# Mutations in a minibinder against an Anaeromicrobium spore coat protein

Target, a spore coat protein from Anaeromicrobium (possibly a single domain): MDHAYKNAKTQIMMYAFLDESRKKEELLINKIQLYVSFIKEKEVKSYLKQMIKTSREHINLCTDMMIKLNLE

Starting design, a 75-residue minibinder: MKLTKKSALKLIRKAAKKGSAEGIILAFQEFVRDEDVTDEEIFDILKEIIKTGSKDEPIVVLIALDEFFEIRKGF

Folding the sequences together gives this model.
Amino acid sequence: MDHAYKNAKTQIMMYAFLDESRKKEELLINKIQLYVSFIKEKEVKSYLKQMIKTSREHINLCTDMMIKLNLE
Amino acid sequence: MKLTKKSALKLIRKAAKKGSAEGIILAFQEFVRDEDVTDEEIFDILKEIIKTGSKDEPIVVLIALDEFFEIRKGF
């Protein structure tokens, strides 16, 4: 019982951390997309678009980990 | 304090060699605050930050853009 309680608490905290991380990445992507809409310089836009791709990959990882946690 | 583009580039390159994201941002901020500096000149500096300063700390580019948009565009 004590072990099961501690495991459940840990899983809840991990789930909340992953969910918060996704929200932060989504806000970052929205900000970067706004910046891209005002920028003409191709080198800067390309760099920002790569950052968006990296953030989306992180969101997908968080989602996959949250699915695994929820199945247990 | 006023920085020429040439001086700002020197400071940014020096900070990048030291791995100092703070040094990069401070030089960029000072340059952007000068009302006589054009957006074109600011983006020339930003391209240099991408080339030299972002290898160790990619977030430095976003921090610089945050400063640019806040100071020049009112975001």
């Amino acid at each position: 019982m004590d072990h099961a309680y501690k495991n459940a608490k840990t899983q809840i905290m991990m789930y909340a951390f992953l969910d918060e991380s996704r929200k932060k990445e989504e806000l970052l992507i929205n900000k970067i997309q706004l910046y891209v809409s005002f920028i003409k310089e191709k080198e800067v836009k390309s760099y920002l678009k790569q950052m968006i791709k990296t953030s989306r990959e992180h969101i997908n990882l968080c989602t996959d980990m949250m699915i695994k946690l929820n199945l247990e | 304090m006023k920085l020429t583009k040439k001086s700002a580039l020197k400071l940014i390159r020096k900070a990048a060699k030291k791995g100092s994201a703070e040094g990069i941002i401070l030089a960029f901020q000072e340059f952007v605050r000068d009302e006589d500096v054009t957006d074109e000149e600011i983006f020339d500096i930003l391209k240099e930050i991408i080339k030299t300063g972002s290898k160790d700390e990619p977030i430095v580019v976003l921090i610089a853009l945050d400063e640019f948009f806040e100071i020049r565009k009112g975001f």

Every structure and every statement about binding here comes from computational prediction, not from measurement.

1. The binder mutations P58I/F69A were predicted to be strongly deleterious. In the starting design's fourth helix, Pro58 grazed target Tyr47 and Met51, while Phe69 lay against target Tyr35, Phe38 and Ile39. The variant could not be placed reliably on the target. Replacing the ring with a methyl group probably left that hydrophobic patch uncovered, although Ile58 may have contributed.

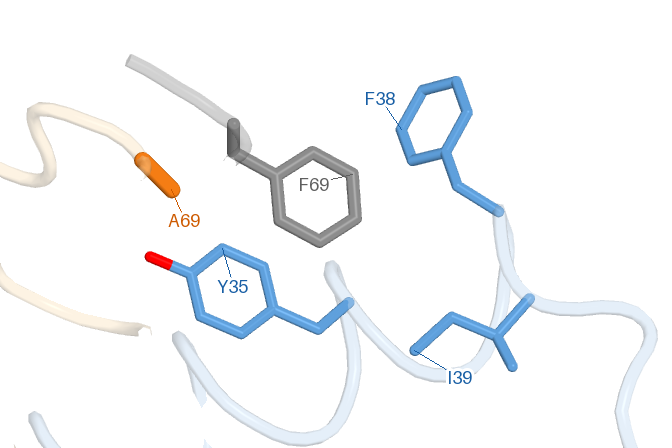
F69A near target Tyr35, Phe38 and Ile39, with the variant laid onto the earlier design's pose, the old side chain gray, the new one orange and target residues blue. Each close-up shows one of several predicted models, with close polar atoms joined by dashes; the text follows the consensus of the predictions, so the two can differ.

2. F43V/L62V/F69L was also computed to be highly unfavorable, and its binding mode was uncertain. Binder Phe43, in the third helix, had covered target Ile39, Glu41 and Val44, and binder Leu62, in the fourth, had met target Leu28, Ile32 and Met51. Each replacement was nonpolar but smaller, so the combined loss of bulk may have been too great.

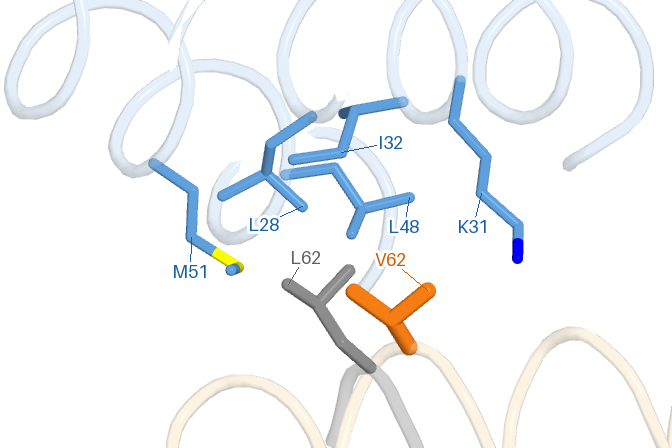
L62V with target Leu28, Lys31, Ile32, Leu48 and Met51.

3. F43M/E57A was expected to help and became the current lead. Of the target residues that binder Phe43 had touched, the flexible methionine kept only Ile39. In the fourth helix, Ala57 brushed target Tyr47, whereas Glu57 had lacked a lasting partner. Binder Lys47 gained a salt bridge with target Glu43, while binder Leu46 largely withdrew from target Val44. These mixed changes did not show which mutation mattered.

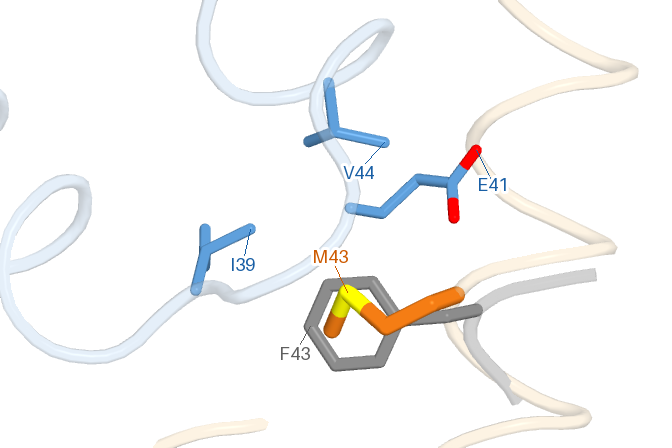
F43M with target Ile39, Glu41 and Val44.

4. L46I/L62N was predicted to be neutral and was not kept. Binder Ile46, in the third helix, restored contact with target Val44. Binder Asn62 gave up leucine's nonpolar contacts with target Leu28, Ile32 and Met51 for a hydrogen bond to target Lys31, and binder Lys47 lost its salt bridge. Gains and losses may have canceled.

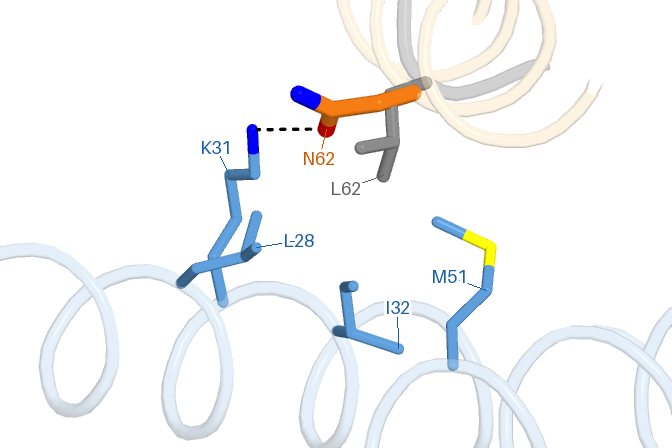
L62N with target Leu28, Lys31, Ile32 and Met51.

5. L46I/K51R was computed to be favorable and was carried forward as the current lead. Binder Ile46 again settled against target Val44, this time with binder Leu62 intact. Further along the third helix, Lys51 had only skimmed target Glu43, but Arg51 formed a salt bridge with it, replacing the one from binder Lys47. Arginine's reach and broad charged group plausibly suited this carboxylate, though the two mutations shared the credit.

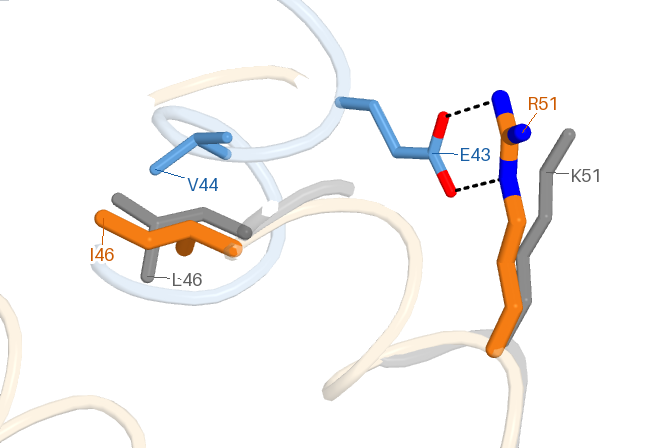
L46I and K51R with target Glu43 and Val44.

6. P58M/L65I/F69I was expected to hurt badly. Binder Met58 gained a backbone hydrogen bond with target Tyr47 and leaned on target Met51, and binder Ile65 preserved leucine's contacts with target Tyr35, Ile39 and Leu48. However, binder Ile69 fell short of target Ile39, and the binder's terminal Phe75 left target Leu34 and Tyr35. Loosening at this end apparently outweighed the gains.

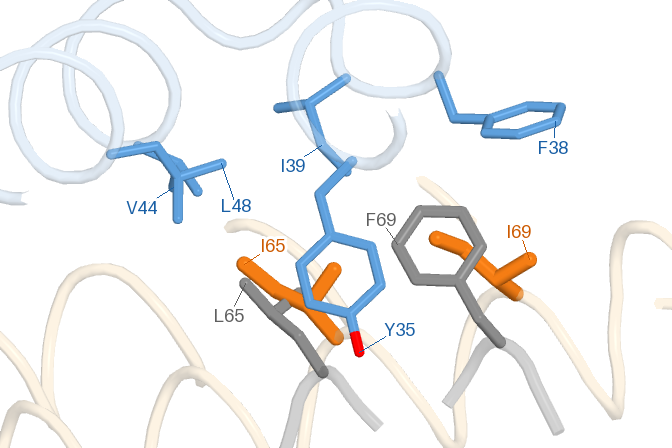
L65I and F69I with target Tyr35, Phe38, Ile39, Val44 and Leu48.

7. For A57R/F69I, the predicted effect was strongly deleterious. Binder Arg57 made fuller contact with target Tyr47 than alanine had, but binder Ile69 retained only target Tyr35, and binder Phe75 again lost target Leu34 and Tyr35. The recurrence suggested that a compact, branched side chain could not replace the broad face of binder Phe69.

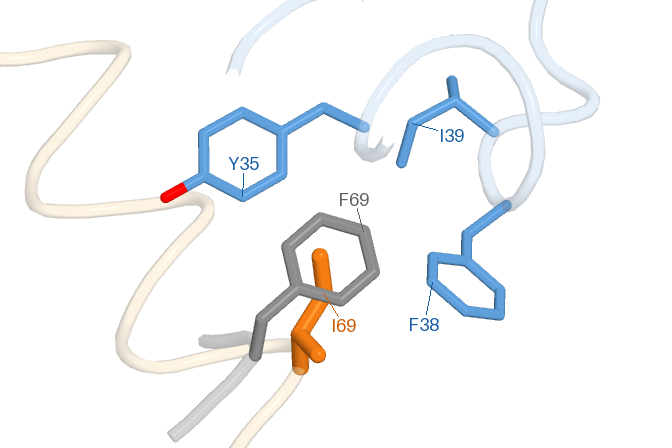
F69I with target Tyr35, Phe38 and Ile39.

8. K47I/L65S was computed to be unfavorable. Binder Lys47 had rested against target Glu41 and Glu43, whereas isoleucine touched Glu41 and Val44 and offered no positive charge. Binder Ser65 kept target Tyr35 but lost Ile39 and Leu48. Both removing a charge beside acids and putting a small polar group against hydrophobic residues were plausible costs.

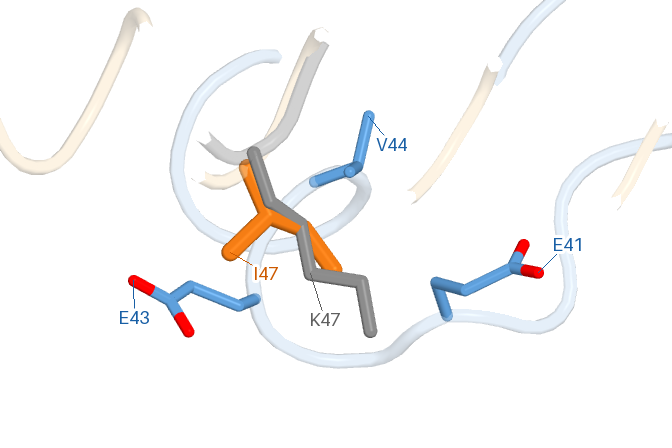
K47I with target Glu41, Glu43 and Val44.

9. M43N/K47R was expected to hurt considerably. Binder Arg47 kept lysine's contacts and added a salt bridge with target Glu41. Binder Met43 had lain against that glutamate in the current lead, but asparagine only brushed target Ile39 and Val44. Binder Leu65 also lost target Ile39, and binder Phe75 lost target Tyr35. The short, polar asparagine seemed the likelier liability.

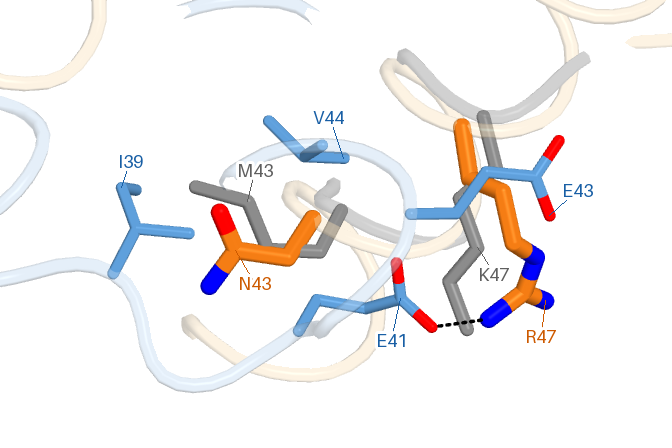
K47R and M43N with target Ile39, Glu41, Glu43 and Val44.

10. A large deleterious effect was predicted for R51E/D66Q/F69L. Binder Glu51 put a negative charge beside target Glu43, where a salt bridge had been. In the fourth helix, Asp66 had formed a salt bridge with target Lys31 and a hydrogen bond to target Tyr35, but uncharged glutamine made only a hydrogen bond to Lys31. Binder Leu69 lost target Phe38 and Ile39. Any of these changes could have contributed.

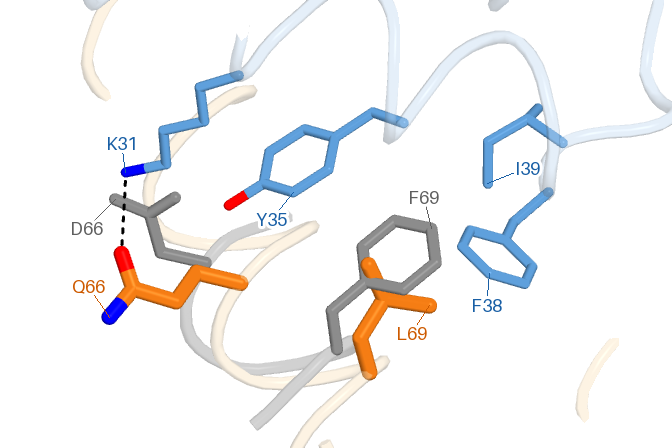
F69L and D66Q with target Lys31, Tyr35, Phe38 and Ile39.

11. A57R/F69D was computed to be very unfavorable. Binder Arg57 again lay along target Tyr47, but binder Asp69 scarcely reached target Tyr35 and left Phe38 and Ile39, while binder Phe75 lost target Leu34. A carboxylate is costly to strip of water and was probably a poor partner for this nonpolar surface.

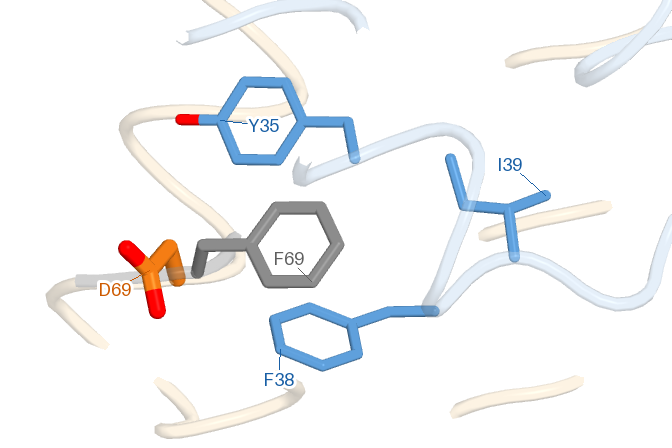
F69D with target Tyr35, Phe38 and Ile39.

12. P58M/L65R/F69H was predicted to be severely deleterious, and no dependable binding arrangement emerged. Binder Leu65 and Phe69 had together covered the hydrophobic surface around target Tyr35 and Ile39. A charged arginine and a polar histidine ring probably suited it poorly, although there were no reliable contacts to confirm this or to judge binder Met58.

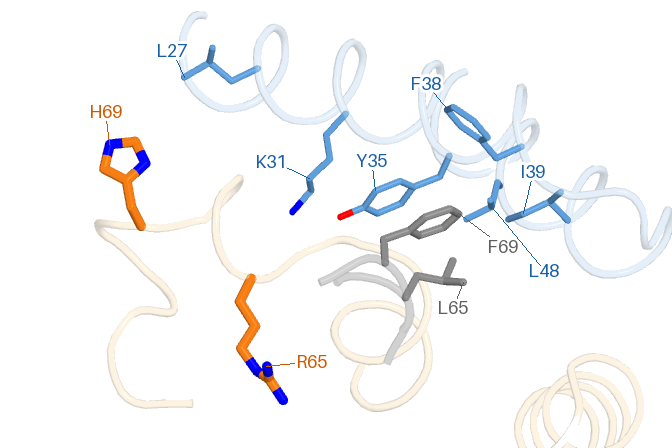
L65R and F69H, laid onto the earlier design's pose, with target Leu27, Lys31, Tyr35, Phe38, Ile39 and Leu48.

13. K47F/R51K/L62K was expected to hurt greatly. Binder Phe47 kept target Glu43 but lost Glu41, and binder Lys51 failed to hold arginine's salt bridge. Binder Lys62 retained target Leu28, lost Ile32 and Met51, and brought its positive charge near target Lys31. Because asparagine had been tolerated at this position in variant 4, repulsion may have mattered more than lost nonpolar contact.

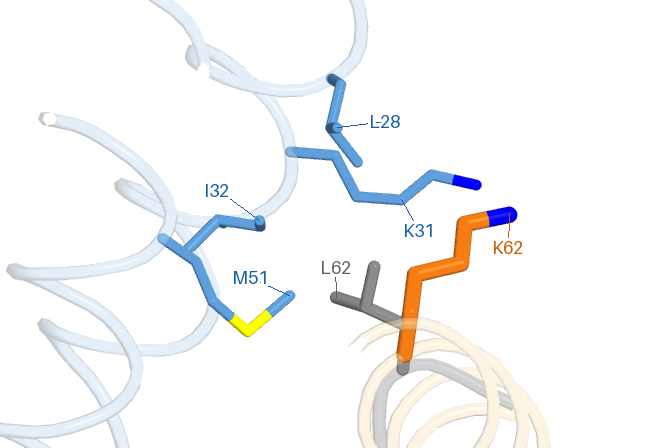
L62K with target Leu28, Lys31, Ile32 and Met51.

14. The computed effect of K47Y/A57G was unfavorable. The binder's new tyrosine touched target Glu43 but not Glu41, and binder Arg51 lost its salt bridge. Binder Gly57, like alanine, only grazed target Tyr47. Extra contacts from binder Met43 and Pro58 did not compensate, perhaps because charge pairing had weakened and glycine tends to destabilize helices.

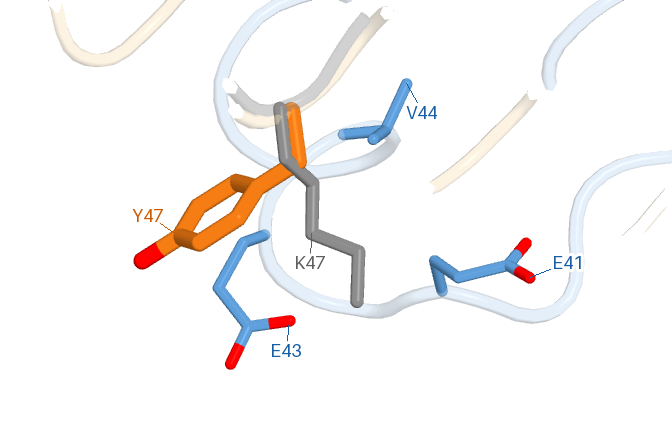
K47Y with target Glu41, Glu43 and Val44.

15. M43N/K47R/I50P was predicted to be highly deleterious, leaving the binder's placement unresolved. Binder Ile50 had rested on target Val44 and Tyr47, and proline could have both lost those contacts and distorted the third helix. The other two mutations had already fared poorly together in variant 9, so proline could not be singled out.

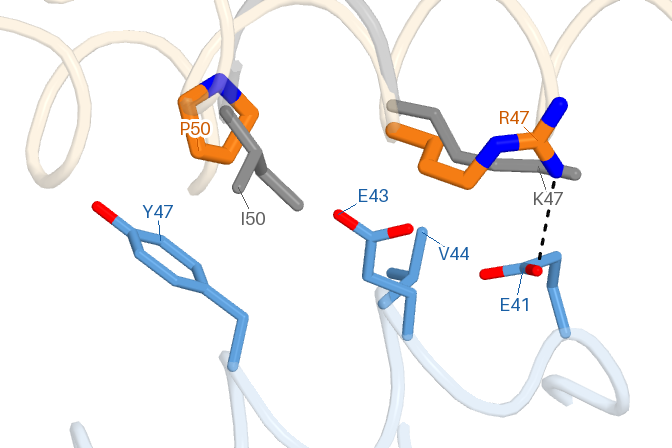
K47R and I50P with target Glu41, Glu43, Val44 and Tyr47.

16. L62Y/L65F was computed to be strongly unfavorable and gave no trustworthy model of the complex. The binder's leucines had fitted against target Leu28, Ile32 and Met51 and against target Tyr35, Ile39 and Leu48, respectively. Larger, rigid rings on neighboring helical turns may have overcrowded this surface.

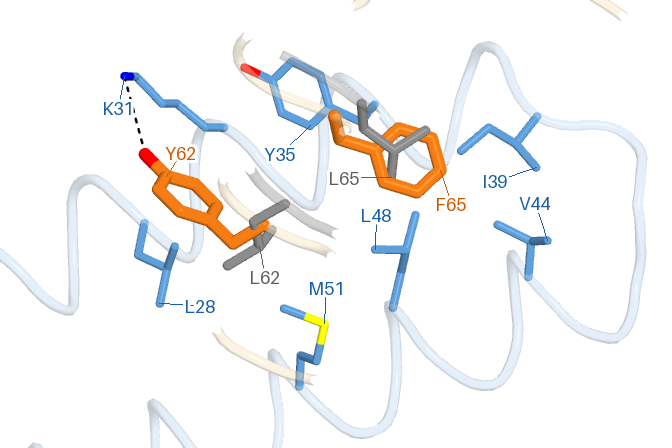
L65F and L62Y with target Leu28, Lys31, Tyr35, Ile39, Val44, Leu48 and Met51.

17. P58G/L62V/F69M was expected to hurt. Binder Gly58 made a backbone hydrogen bond with target Tyr47, and binder Val62 kept all of leucine's partners. Binder Met69 held target Tyr35 and Phe38 but missed Ile39, while binder Phe75 lost target Leu34 and Tyr35. This penalty was milder than in the other variants lacking Phe69, possibly because methionine partly imitated the ring.

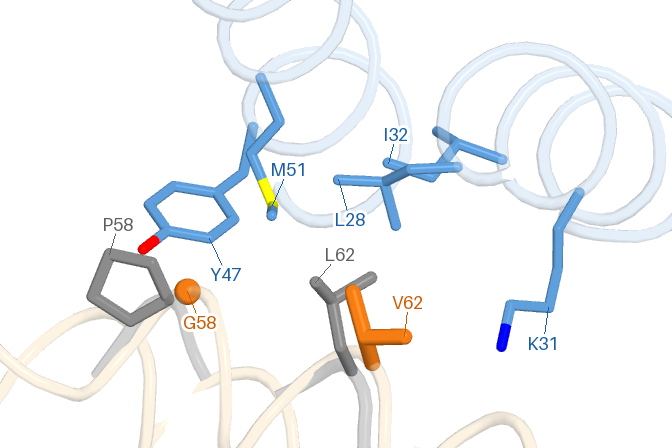
L62V and P58G with target Leu28, Lys31, Ile32, Tyr47 and Met51.

18. A27T/I45V/K47R was predicted to be beneficial and became the current lead. Binder positions 27 and 45, in the second and third helices, had no persistent target partner before or after mutation. Binder Arg47 added a salt bridge with target Glu41 while still touching Glu43, and binder Met43 regained target Ile39. The bridge was the most evident explanation, though it was not isolated, and the result reinforced the suspicion that asparagine had harmed variant 9.

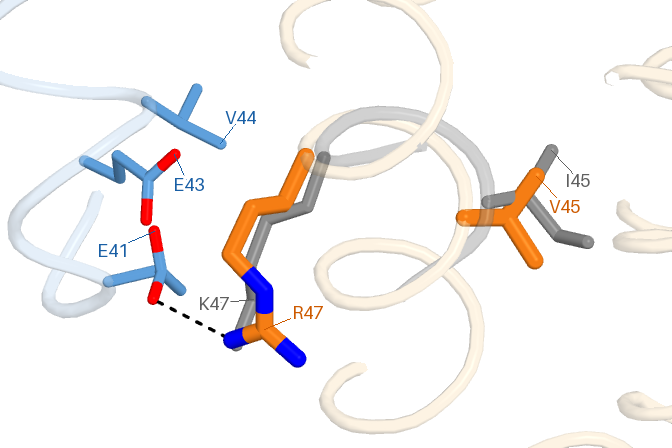
K47R and I45V with target Glu41, Glu43 and Val44.

Variant 18 was the best design overall. It carried A27T/F43M/I45V/L46I/K47R/K51R/E57A, had a confidently modelled interface and was predicted to bind far better than the starting design.

Final design: MKLTKKSALKLIRKAAKKGSAEGIILTFQEFVRDEDVTDEEIMDVIREIIRTGSKDAPIVVLIALDEFFEIRKGF

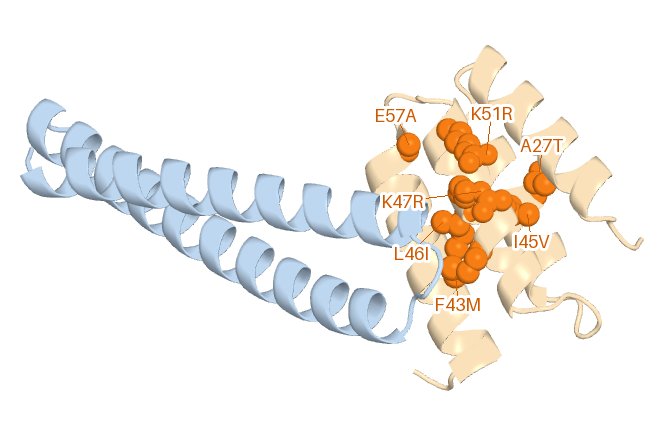
The final complex, with the target pale blue, the binder pale orange and side chains that differ from the start as orange spheres.

Against this target, the predictions favored a hydrophobic core flanked by complementary charges. On the binder's fourth helix, they favored Phe69 over target Tyr35, Phe38 and Ile39, with Phe75 nearby on target Leu34 and Phe38. Every variant that replaced Phe69 fared worse, although each carried other mutations. Medium-sized aliphatic side chains completed the core: binder Leu65 against target Tyr35, Ile39 and Leu48, binder Leu62 against target Leu28, Ile32 and Met51, and binder Val61 against target Tyr47. Binder Asp66 supplied an acidic partner for target Lys31 and a hydrogen bond to target Tyr35.

On the third helix, the predictions favored nonpolar Met43 beside target Ile39, Ile46 and Ile50 around target Val44, and arginines at binder positions 47 and 51 to pair with target Glu41 and Glu43. As inferences from combined mutations, they argued against smaller or polar residues at binder position 69, polar ones at 43 and 65, paired aromatics at 62 and 65, uncharged ones at 47, and charges that repel target Lys31 or Glu43.